Biochemist: The target is a GCN5-related N-acetyltransferase from Cyclobacteriaceae.

Target sequence: MVIKEISIGEALPIRQKAMWPDESMDFVKVEGDEKAVHLGLLLDRKLISVVSIFGTGEVVQFRKFGTLPDYQKRGFGSKLLVYLIGFLKERSVKKIWCNARTERVDFYEGFGFTATTKTFFKTGKEYVIMEMEL

Starting minibinder: NRRAFLKRVERSGGRDGRYIKAIRAILAEPPMSDSEFFRFFSKEFPDMDKELIRLVIRVYKPR

Structural biologist: All the structures and binding effects we discuss are computed predictions rather than measurements.

Biochemist: What does F37L, in the binder's helix 3, do?

Structural biologist: It is predicted to diminish binding sharply. Phe37 has no steady target contact, yet with leucine the binder cannot be placed confidently. Perhaps the ring supports the binder's own fold.

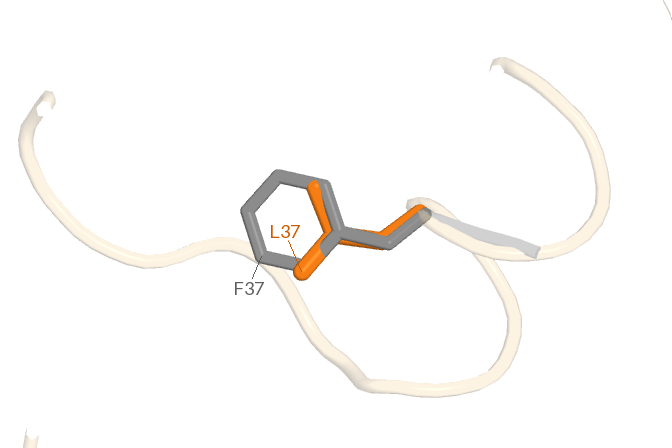
F37L overlaid on the earlier pose, with the old side chain gray and the new orange; target residues, blue in close-ups, are too distant to appear. Dashes in these pictures mark polar contacts in a single prediction; the discussion ignores those that don't recur across predictions.

Biochemist: And V59L, in helix 4?

Structural biologist: Predicted binding is greatly diminished. Val59 rests against the target's Val82, Ile85 and Gly86, and its backbone hydrogen-bonds to Lys89. Leucine yields no reliable pose and may be too long here.

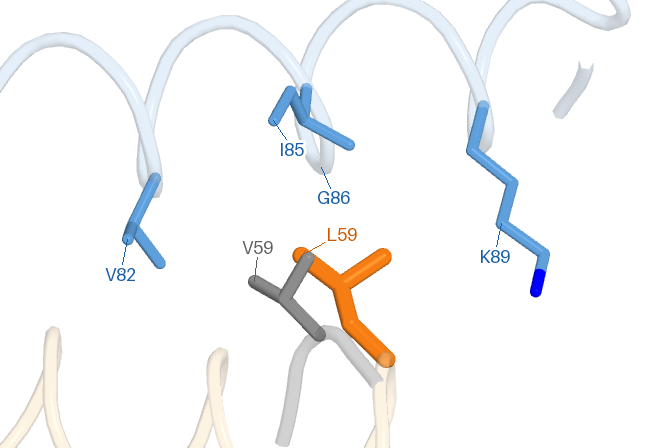
V59L beside target Val82, Ile85, Gly86 and Lys89.

Biochemist: What about its neighbor, Y60V?

Structural biologist: That is predicted to diminish binding severely. Tyr60 contacts target Val82 and Phe111 and hydrogen-bonds to the latter's backbone. Valine lacks both the reach and the hydroxyl, which may explain why no convincing complex emerges.

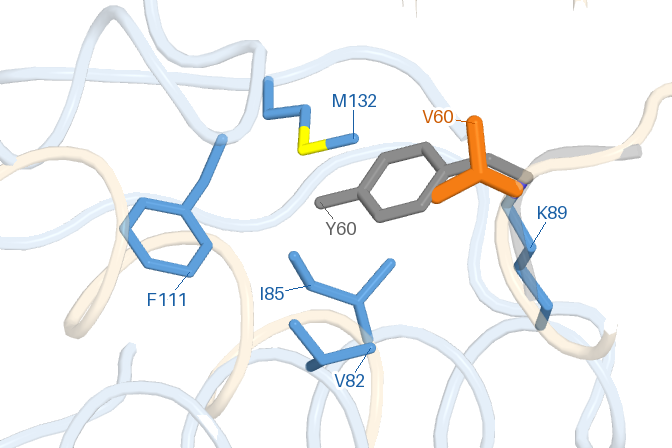
Y60V overlaid on the earlier pose, near target Val82, Ile85 and Phe111.

Biochemist: How does V59W fare?

Structural biologist: Tryptophan is predicted to diminish binding. The binder's placement becomes uncertain, plausibly because the double ring cannot fit where valine meets the target helix around Gly86.

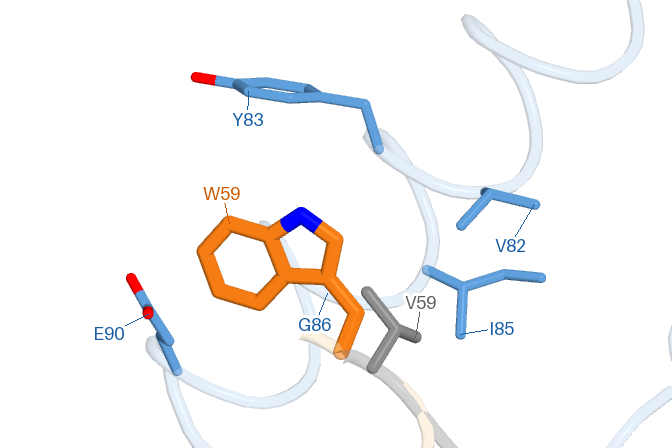
V59W with target Val82, Tyr83, Ile85, Gly86 and Glu90.

Biochemist: And L55F, also in helix 4?

Structural biologist: It is predicted to diminish binding markedly. Leu55 lies against target Lys79, Val82 and Tyr83. Phenylalanine gives no dependable pose, suggesting that shape matters here as well as hydrophobicity.

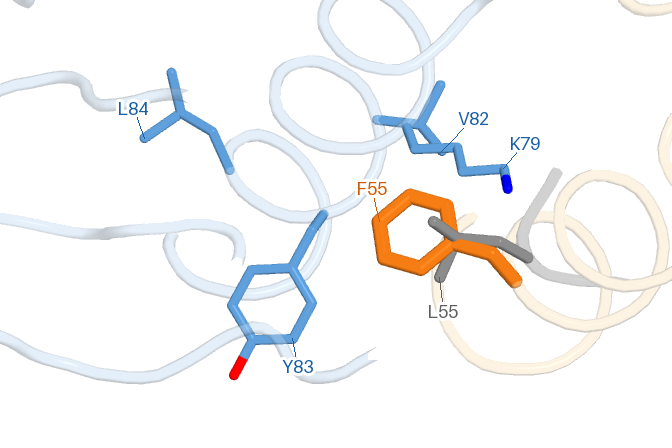
L55F overlaid on the earlier pose, near target Lys79, Val82 and Tyr83.

Biochemist: What about L52F, a turn earlier?

Structural biologist: This substitution is predicted to boost binding greatly, and the variant becomes the running best. Leu52 touches target Ser78 and Lys79; phenylalanine also reaches Val82, probably burying more nonpolar surface. Binder Arg58 gains a salt bridge to target Glu90, while binder Asp49, Glu51 and Leu55 lose their contacts with Lys79.

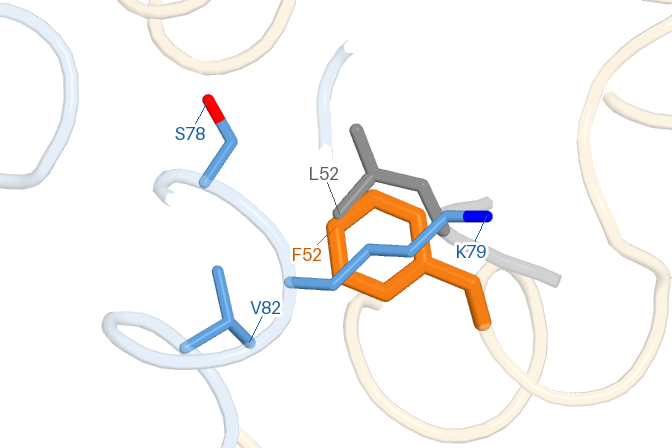
L52F beside target Ser78, Lys79 and Val82.

Biochemist: With Phe52 carried forward, what does A25L do in helix 2?

Structural biologist: It diminishes predicted binding. Neither alanine nor leucine steadily touches the target, so the contacts offer no explanation.

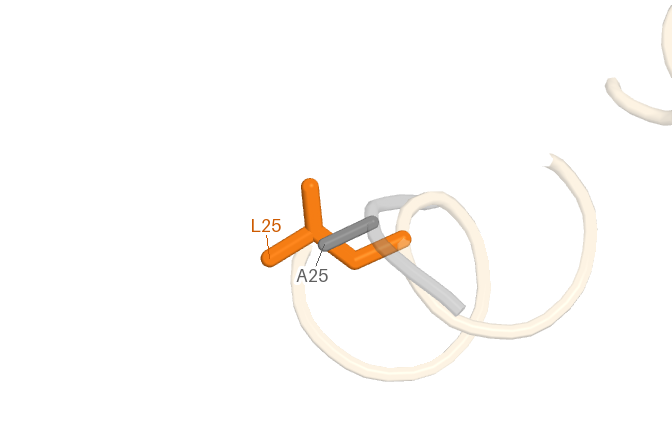
A25L, with no target residue near enough to draw.

Biochemist: And E10L in helix 1, together with Y60M?

Structural biologist: The pair is predicted to diminish binding sharply, leaving no trustworthy pose. Binder Glu10 has no steady target contact, whereas methionine removes Tyr60's ring and hydrogen-bonding hydroxyl. That makes Y60M the likelier cause, though neither substitution is isolated.

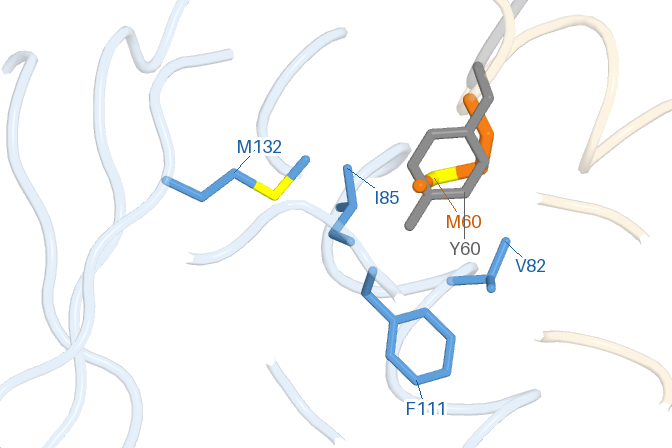
Y60M among target Val82, Ile85, Phe111 and Met132.

Biochemist: What happens with R24K, in helix 2?

Structural biologist: Binding is predicted to diminish greatly. Arg24 hydrogen-bonds to the target's Gly110 backbone and leans on Phe111, while lysine only grazes Gly110. Binder Asp16 and Lys21 also lose contacts, although Ile20 gains one. Positive charge alone apparently cannot replace arginine's broad guanidinium group.

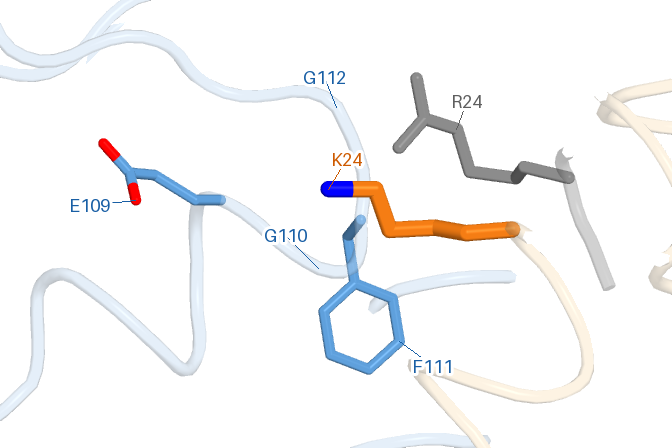
R24K near target Glu109, Gly110 and Phe111.

Biochemist: And K21T, in the same helix?

Structural biologist: Threonine is predicted to diminish binding. Lys21 sits against target Gly110, their backbones hydrogen-bonded. Thr21 still bonds to that backbone but loses the packing, perhaps because it is shorter.

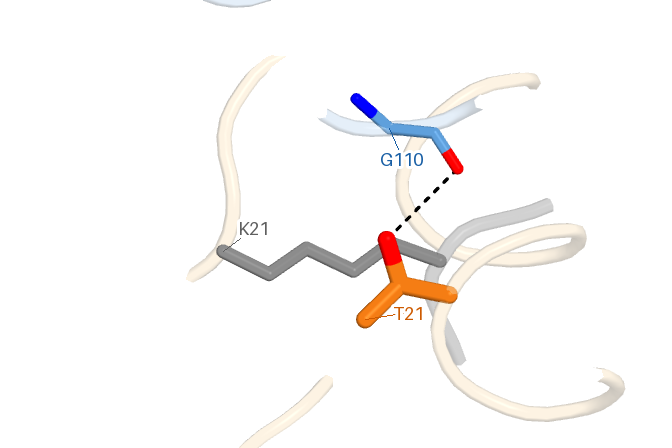
K21T beside target Gly110.

Biochemist: What about E36A in helix 3, combined with F52L?

Structural biologist: Together they are predicted to diminish binding severely, and the pose becomes uncertain. Binder Glu36 makes no steady target contact, while F52L removes the ring lying against target Ser78, Lys79 and Val82. Undoing the earlier gain probably matters, but E36A may contribute.

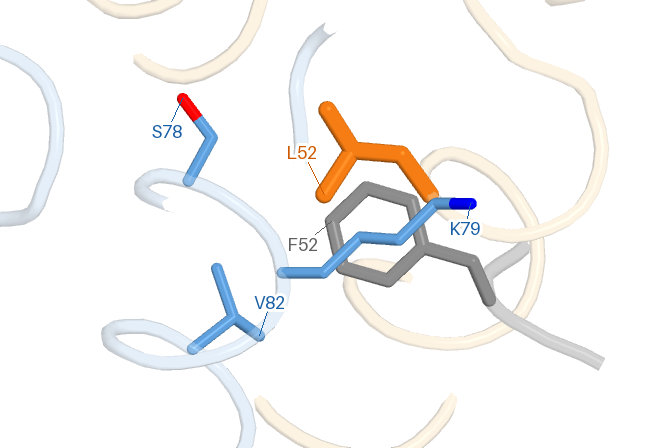
F52L with target Ser78, Lys79 and Val82.

Biochemist: How does L27K, in helix 2, turn out?

Structural biologist: It greatly diminishes predicted binding. Neither residue steadily contacts the target, but the binder shifts: its Tyr19 and Ile20 gain contacts as Asp16 and Lys21 lose some. A charge here might disturb the binder's internal packing.

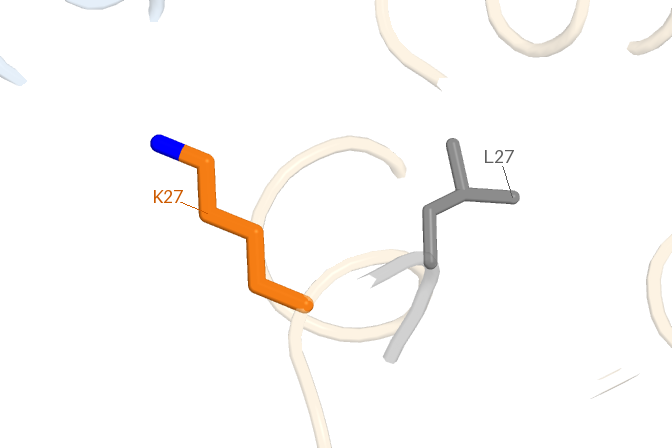
L27K, with no target residue within drawing range.

Biochemist: What does V59W do now that Phe52 is present?

Structural biologist: Here it is predicted to diminish binding sharply. Valine's fit against target Val82, Ile85 and Gly86 again gives way to an unreliable pose, consistent with limited room.

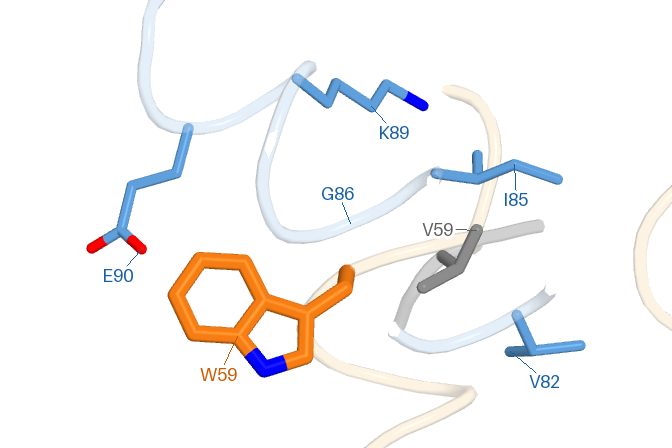
V59W near target Val82, Ile85, Gly86 and Lys89.

Biochemist: And L55Y?

Structural biologist: Tyrosine is predicted to diminish binding greatly. In the running best, Leu55 contacts target Val82 and Tyr83; the variant cannot be placed with confidence. As with phenylalanine, the ring may be too bulky.

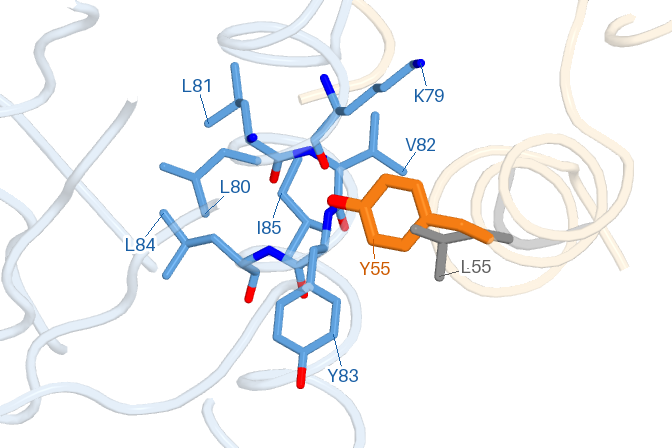
L55Y overlaid on the earlier pose, near target Lys79, Val82 and Tyr83.

Biochemist: What about R15P with Y19I, both in helix 2?

Structural biologist: This pair is predicted to boost binding, and both are carried into the running best. Neither old residue steadily touches the target. In a shifted pose, Pro15 meets target Arg74, and Ile19 nestles against Ser78, Lys79 and Phe111. Binder Ile20 and Ile23 gain contacts with target Gly110 and Phe111, respectively, while binder Asp16 loses its packing against Ser78 and Lys21 releases Gly110. Broader nonpolar contact may explain the gain, but neither substitution can be credited alone.

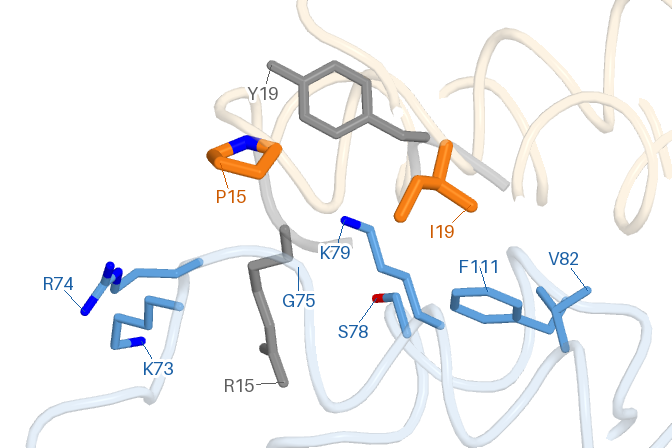
R15P and Y19I, with the old binder overlaid on the new pose, near target Arg74, Ser78, Lys79 and Phe111.

Biochemist: And V9F in helix 1, together with F52Y?

Structural biologist: Predicted binding diminishes sharply. Binder position 9 has no steady target contact either way, and Tyr52 keeps phenylalanine's contacts with target Lys79 and Val82. The pose shifts, however: binder Pro15, Ile19 and Ile20 each lose a contact, while Lys21 and Arg24 return to target Gly110. Either the added hydroxyl or the bulk at position 9 could be responsible.

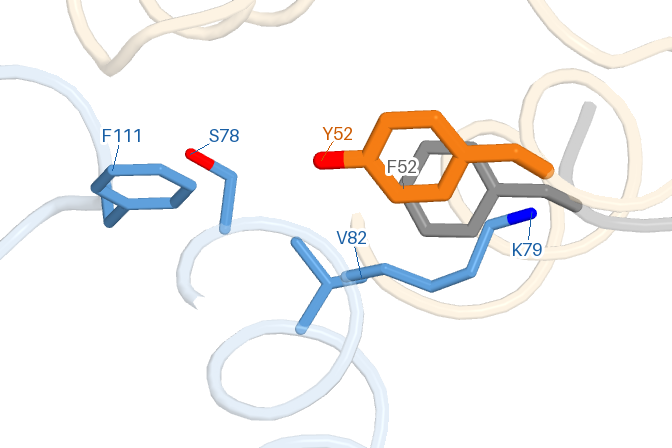
F52Y beside target Ser78, Lys79, Val82 and Phe111.

Biochemist: Which design is best overall?

Structural biologist: The one carrying R15P, Y19I and L52F, which is predicted to bind far better than the start.

Final sequence: NRRAFLKRVERSGGPDGRIIKAIRAILAEPPMSDSEFFRFFSKEFPDMDKEFIRLVIRVYKPR

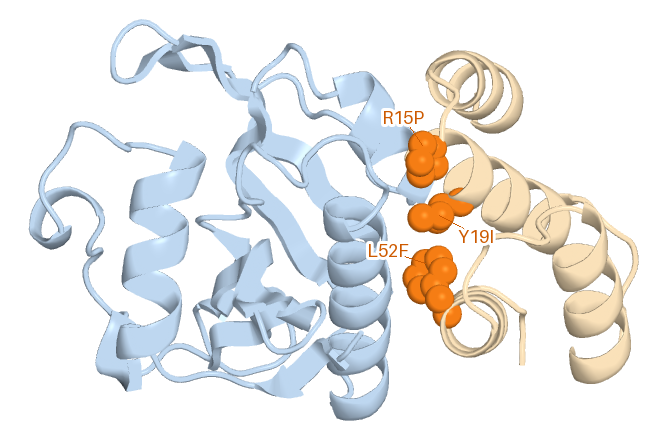
The final complex, with the target pale blue, the binder pale orange and the side chains changed by R15P, Y19I and L52F as orange spheres.

Biochemist: So what does this target want from a binder?

Structural biologist: The predictions favor closely fitted nonpolar contact around the target's Val82 and Phe111. On binder helix 4, that means phenylalanine at 52, leucine at 55, compact valine at 59 and hydrogen-bonding tyrosine at 60. Helix 2 supplies Pro15 and isoleucines at 19, 20 and 23, and binder Phe5 covers target Glu109 and Gly110. Polar contacts complete the interface: binder Arg8 and Arg58 form salt bridges with target Asp106 and Glu90, and binder Asp16 hydrogen-bonds to target Ser78.

The predictions disfavor rings at 55, larger residues at 59 and losing the ring at 60. In the earlier pose, they also prefer arginine to lysine at 24 and lysine to threonine at 21. Even binder residues with no steady target contact, such as Ala25, Leu27 and Phe37, appear best kept.